# Mutating a nanobody against a DUF6664 family protein

The target is a DUF6664 family protein from Eubacteriales.

Target sequence: MSYSKDSQDFVLNNLVKRVEELFGEIDSDIATNLLHSNEEYSKLYYRLIEIQQQYPAVQKAVDGEGGVSLNKDEHKALIEYLRVYEETDSMERLEAYFQGHADCMAYLKRISAL

Starting nanobody, numbered sequentially along the chain: QVQLVESGGGLVRPGGSLRLSCAASGSILHFAYVGWYRQAPGKQRELVARIYVTGSIEYADSVKGRFTISRDNAKNAVYLQMNSLKPEDTAVYYCNARRISRSRRRYWGQGTQVTVSS

No experiment stands behind these structures and binding outcomes; all are predictions.

## Loop contacts in CDR2 and CDR3

The first variant is Val53Lys, in the binder's CDR2, where valine packs against target Leu35. This mutant is predicted to bind far less avidly than the starting design. It has no reliable modelled pose, but a long, charged side chain probably makes a poor partner for the greasy leucine. The starting sequence remains the working design.

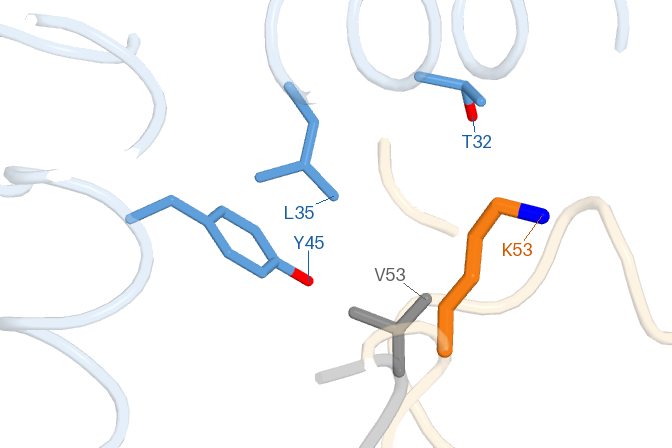
Val53Lys beside target Thr32, Leu35 and Tyr45, with the old side chain gray, the new one orange and target residues blue. The close-ups each come from a single predicted structure, whose polar contacts are dashed; the text counts only contacts that most of the models share.

Arg102Pro and Arg106Glu change CDR3 together. Arg102 forms a salt bridge with target Asp89 and a backbone hydrogen bond to Tyr85, though it lies near the like-charged Arg93. Arg106 bridges to target Glu65 and hydrogen-bonds to the Asp63 backbone. The pair is a predicted regression and is dropped. Its pose is uncertain, but giving up two positive charges and adding a negative one plausibly clashes with these acidic partners.

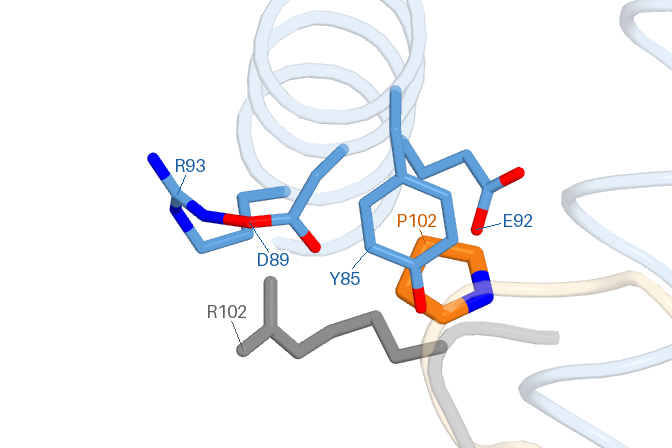
Arg102Pro with target Tyr85, Asp89, Glu92 and Arg93.

Arg106Ser alters only the arginine that holds target Asp63 and Glu65. The variant is expected to perform worse than the working design and is discarded. Again no dependable placement emerges. Serine is short and neutral, so simply losing arginine's reach and charge appears costly, even without adding an acid.

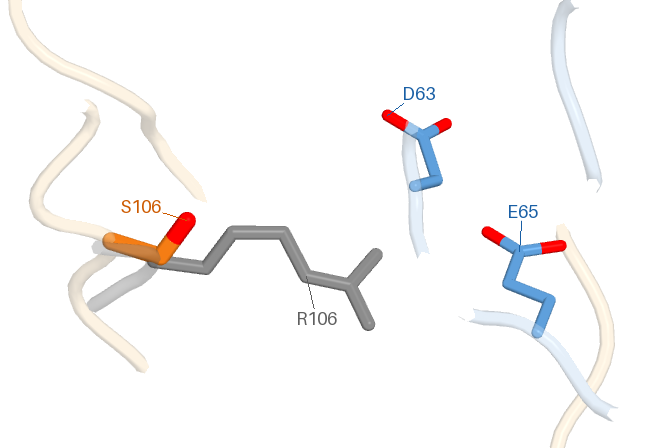
Arg106Ser, laid onto the earlier pose, near target Asp63 and Glu65.

Thr54Asn comes with Ser103Arg. In CDR2, Thr54 packs against target Tyr46 and Ile49, while Ser103 in CDR3 has no stable partner. The combination is predicted to benefit binding and becomes the working design. Asn54 rests on Tyr46, and Arg103 forms salt bridges with target Asp27, Asp89 and Glu92, as neighboring Arg102 releases Asp89. Placing a positive charge among three acids is the likely gain, although neither mutation is tested alone.

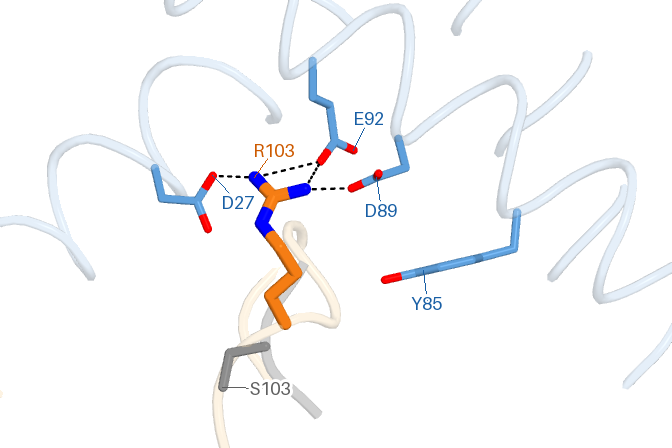
Ser103Arg with target Asp27, Tyr85, Asp89 and Glu92.

## CDR1 and CDR2 along the target's helices

Ala32Met and Tyr52Trp enlarge two side chains. Ala32 in CDR1 only grazes target Tyr45, and Tyr52 in CDR2 lies against target Ile49 and Gln53. This mutant is predicted to bind more avidly than the working design, and both mutations are carried forward. Met32 packs on Tyr45, while Trp52 adds target Gln52 to the tyrosine's contacts. Binder Tyr33 gains a hydrogen bond to target Asp63 as binder Arg50 loses its salt bridge there. Fuller coverage of the helical surface may explain the shared gain.

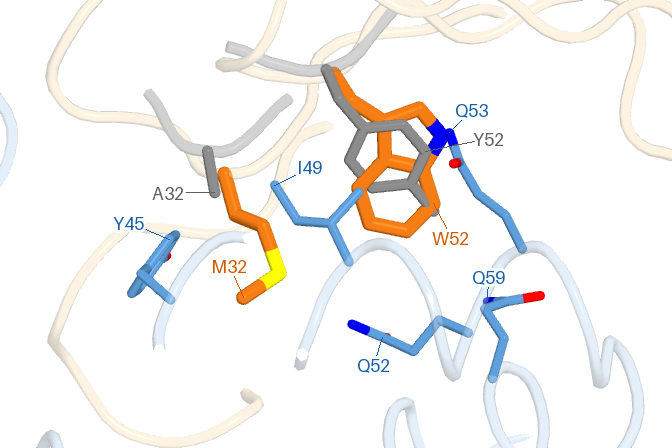
Tyr52Trp and Ala32Met with target Tyr45, Ile49, Gln52, Gln53 and Gln59.

Ile28Arg changes a CDR1 residue that makes no lasting contact with the target. The prediction is a large regression, so isoleucine stays. Arg28 merely brushes target Ser28 and Asp29, the pose shifts, and binder His30 loses its hydrogen bonds to target Glu25 and Asp29. Isoleucine may support the loop's shape, a role that interface contacts would not reveal.

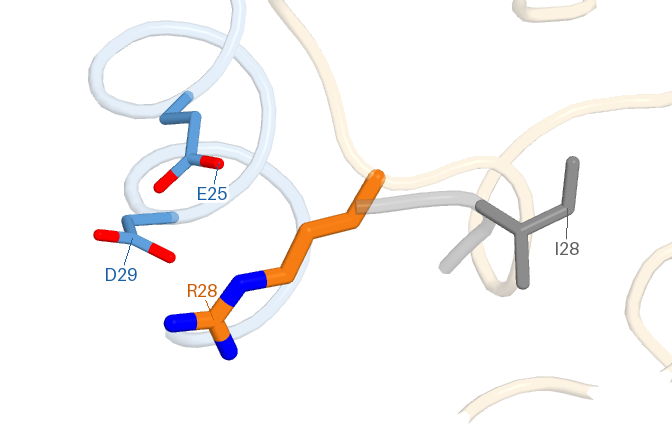
Ile28Arg near target Glu25 and Asp29, with the old binder laid onto the new pose.

Tyr33Phe removes the hydroxyl from a CDR1 residue that hydrogen-bonds to target Asp63. The variant is computed to perform far worse than the working design and is rejected. Phe33 finds no regular partner. With the ring unchanged, the hydroxyl evidently matters, whether through that bond or by suiting polar surroundings.

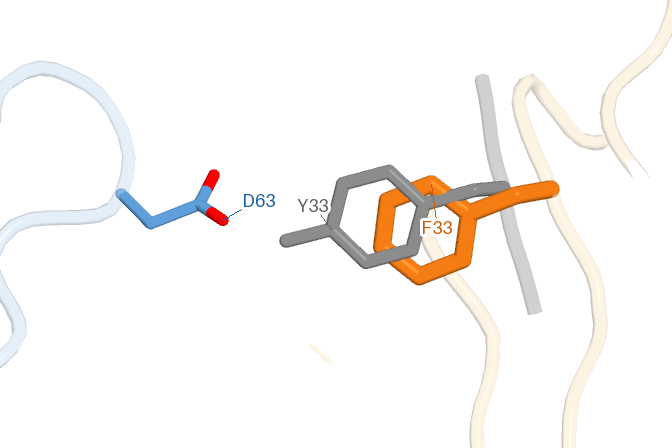
Tyr33Phe beside target Asp63.

Tyr33Gly strips away that same Asp63-binding side chain, while Trp52Tyr reverses the enlargement over target Ile49, Gln52 and Gln53. Together they are predicted to do severe harm to binding, and neither is kept. Gly33 makes no sustained contact, and Tyr52 no longer reaches Gln52. Both losses could contribute, and glycine may also loosen CDR1.

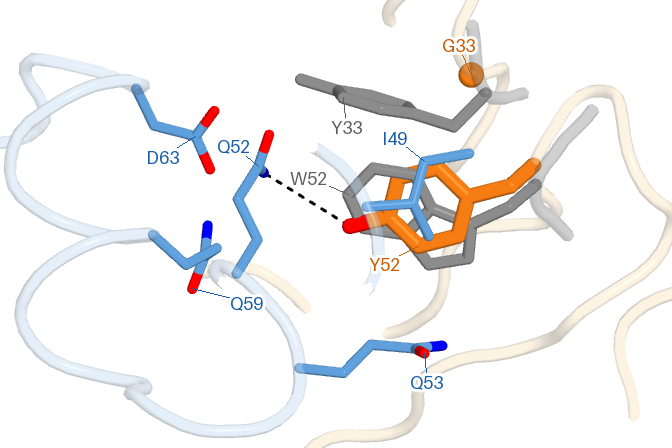
Trp52Tyr and Tyr33Gly with target Ile49, Gln52, Gln53, Gln59 and Asp63.

Glu58Thr shortens a CDR2 residue that scarcely meets target Gln53. The mutant is expected to bind more avidly than the working design and replaces it. Thr58 hydrogen-bonds to Gln53. Elsewhere, binder Tyr37 and Arg50 engage target Asp63, and binder His30 trades its earlier partners for target Thr32. The new hydrogen bond probably helps, as may removing a negative charge that faces an acid-rich target.

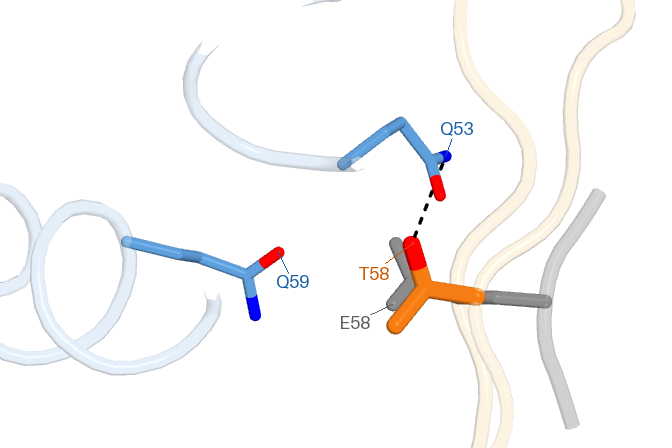
Glu58Thr with target Gln53 and Gln59.

## The loops around target Ser28, Leu35 and Tyr45

Val53Pro is paired with Arg102Ser. Val53 sits against target Leu35; Arg102 now packs on target Tyr45 and Tyr85, hydrogen-bonds to Thr88 and forms a salt bridge with Glu92. The pair is modelled as a steep regression and is abandoned. Pro53 touches target Ile49 instead of Leu35. Ser102 hydrogen-bonds to Tyr85, Asp89 and Glu92, but supplies no charge, and binder Tyr37 loses target Glu65. The new bonds apparently cannot offset the losses, though the two mutations' shares are unknown.

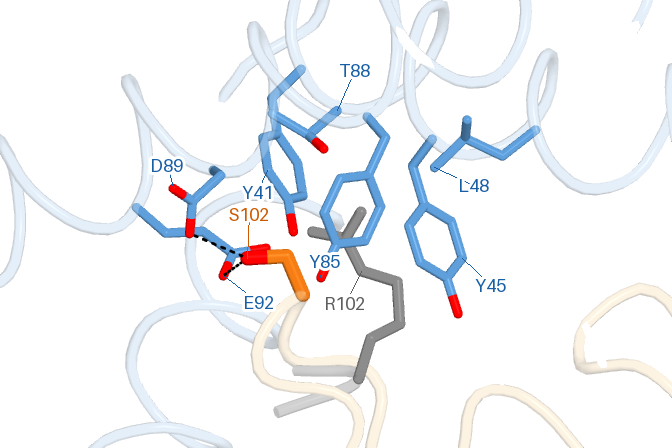
Arg102Ser with target Tyr41, Tyr45, Leu48, Tyr85, Thr88, Asp89 and Glu92.

Ile28Arg returns, now alongside Thr58, again replacing an isoleucine with no steady partner on the target. The variant is predicted to perform far worse than the working design and is set aside. Arg28 only skims target Glu25 and Asp29. The pose moves, separating binder His30 from target Thr32 and binder Met32 from target Tyr45. Nearby acids do not guarantee a salt bridge, and the repeated shift supports a structural role for Ile28.

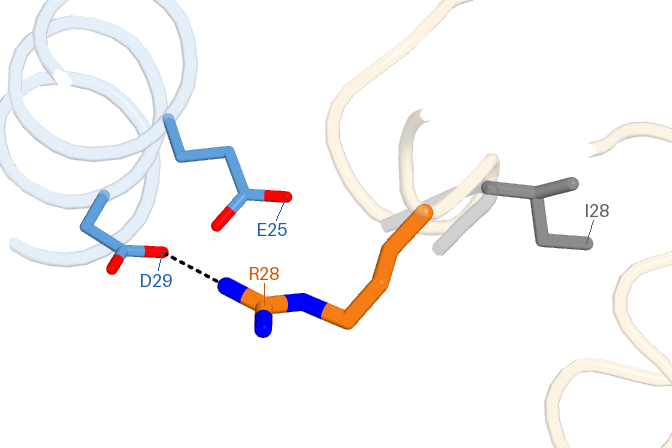
Ile28Arg near target Glu25 and Asp29, with the previous binder superimposed on the new pose.

## CDR3 and its neighbors at the acidic patches

Arg99Ser and Arg106Glu replace two CDR3 arginines. Arg99 packs against and hydrogen-bonds to target Ser28, while Arg106 holds target Glu65 and the Asp63 backbone. The change is predicted to harm binding, so both arginines stay. Ser99 makes only glancing contacts, Glu106 has no stable partner, and binder Tyr37 loses both Asp63 and Glu65. Repulsion between Glu106 and those acids is a plausible contributor, consistent with the earlier variants at this position.

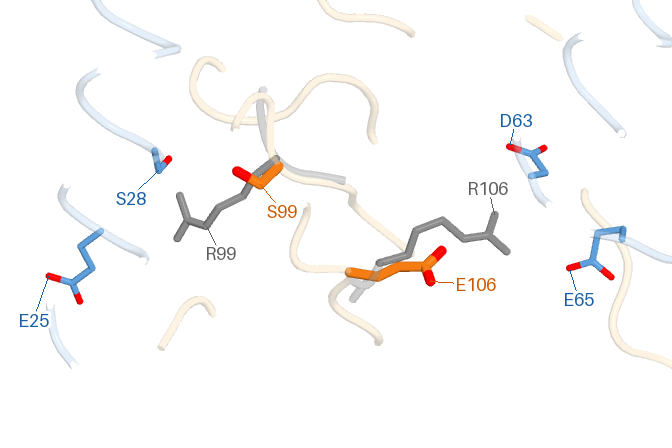
Arg99Ser and Arg106Glu with target Glu25, Ser28, Asp63 and Glu65.

Asn54Met and Arg103Phe introduce hydrophobic side chains. Asn54 lies against target Tyr46 and Ile49, and Arg103 bridges target Asp27, Asp89 and Glu92. The mutant is expected to bind less avidly than the working design and is not retained. Met54 packs on target Leu35 and Tyr46, and Phe103 on target Phe23 and Asp27. This packing probably fails to repay the lost salt bridges, although methionine's own effect is unresolved.

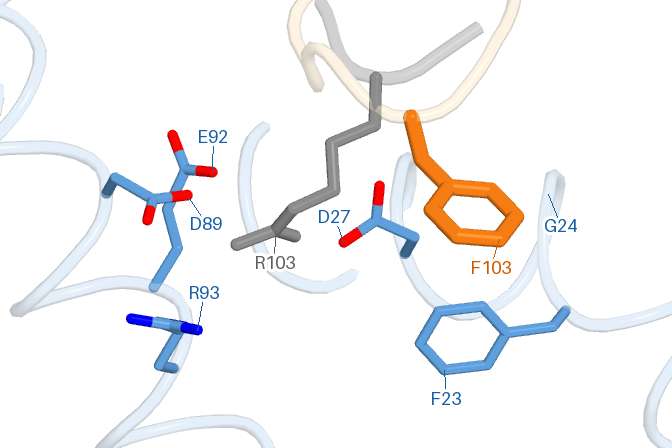
Arg103Phe with target Phe23, Gly24, Asp27, Asp89, Glu92 and Arg93.

His30Thr and Tyr33Asn both alter CDR1. His30 rests on target Thr32, while Tyr33 by now only grazes target Asp63. The computed result is a major regression, and the pair is discarded. Thr30 loses contact. Asn33 hydrogen-bonds to target Tyr45, but binder Met32 stops packing there. The smaller residues may unsettle the loop, and Tyr33 may matter for more than its link to Asp63.

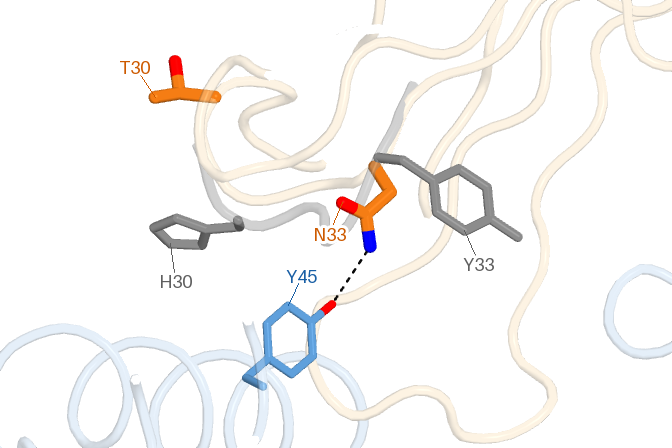
His30Thr and Tyr33Asn near target Tyr45, with the old binder laid onto the new pose.

Ser56Phe in CDR2 accompanies Ser101Thr in CDR3. Ser56 hydrogen-bonds to target Gln53, and Ser101 both packs against and hydrogen-bonds to target Asp27. The variant is predicted to perform worse than the working design, so both serines remain. Thr101 preserves the Asp27 contacts, whereas Phe56 can only pack against Gln53. The lost hydrogen bond is the more obvious suspect, but threonine's extra bulk cannot be ruled out.

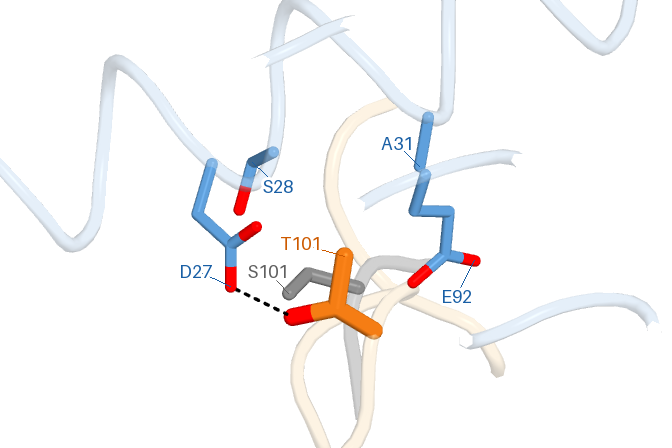
Ser101Thr with target Asp27, Ser28, Ala31 and Glu92.

Trp52Met and Arg99His replace the ring covering target Ile49 and Gln52 and the arginine bonded to target Ser28. They are predicted to be very harmful to binding and are dropped. Met52 retains only Ile49. His99 still packs on Ser28 but hydrogen-bonds to the backbone of target Gly24, and binder Ser101 stops packing on target Asp27. Reduced coverage and the loss of a dependable positive charge could both be responsible.

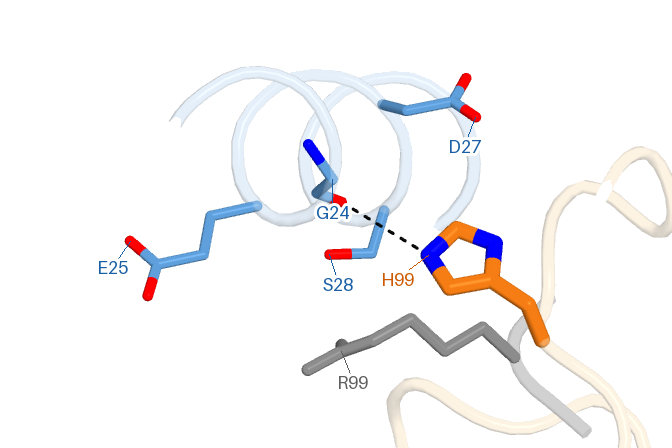
Arg99His with target Gly24, Glu25, Asp27 and Ser28.

Arg102Pro, on its own, replaces the arginine that contacts target Tyr45, Tyr85, Thr88 and Glu92. The mutant is expected to bind less avidly than the working design, and arginine stays. Pro102 packs against target Tyr85, Asp89 and Glu92 and makes a backbone hydrogen bond to Tyr85. It seems to fit, but the missing salt bridge and reach to Tyr45 likely cost more than this packing returns.

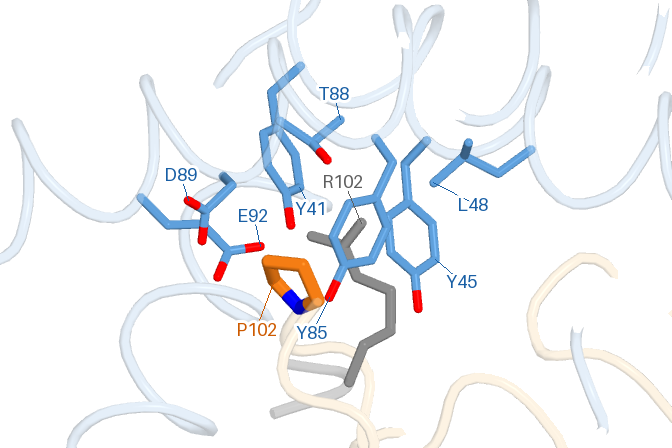
Arg102Pro with target Tyr41, Tyr45, Leu48, Tyr85, Thr88, Asp89 and Glu92.

## The interface as a whole

The best design carries Ala32Met, Tyr52Trp, Thr54Asn, Glu58Thr and Ser103Arg. It is predicted to bind far better than the starting nanobody, with a confidently modelled interface.

Final sequence: QVQLVESGGGLVRPGGSLRLSCAASGSILHFMYVGWYRQAPGKQRELVARIWVNGSITYADSVKGRFTISRDNAKNAVYLQMNSLKPEDTAVYYCNARRISRRRRRYWGQGTQVTVSS

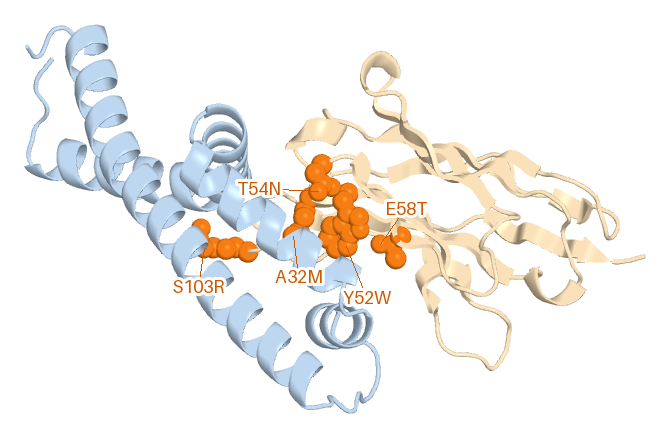
The whole final complex, with the target pale blue, the binder pale orange and side chains that differ from the start as orange spheres.

The predictions favor a positively charged CDR3. Arg103 meets target Asp27, Asp89 and Glu92, Arg102 pairs with Glu92, and Arg99 holds Ser28. At target Asp63 and Glu65, Arg106 works alongside binder Tyr37 and Arg50. Single mutations support the arginines at 102 and 106; the evidence for 99 and 103 comes from pairs.

Along the helices, the predictions favor nonpolar packing: binder Met32 and Ile100 on target Tyr45, binder Val53 on target Leu35, and a broad Trp52 over target Ile49 and Gln52. Target Gln53 appears to prefer small hydrogen-bonding partners, here Thr58 and Ser56.

They argue against lysine at binder position 53, acids at 58 or 106, and trading CDR3 arginines for neutral residues. They also favor keeping Ile28 and Tyr33 in CDR1, where substitutions carry large predicted penalties even though these residues make little direct contact in the final complex.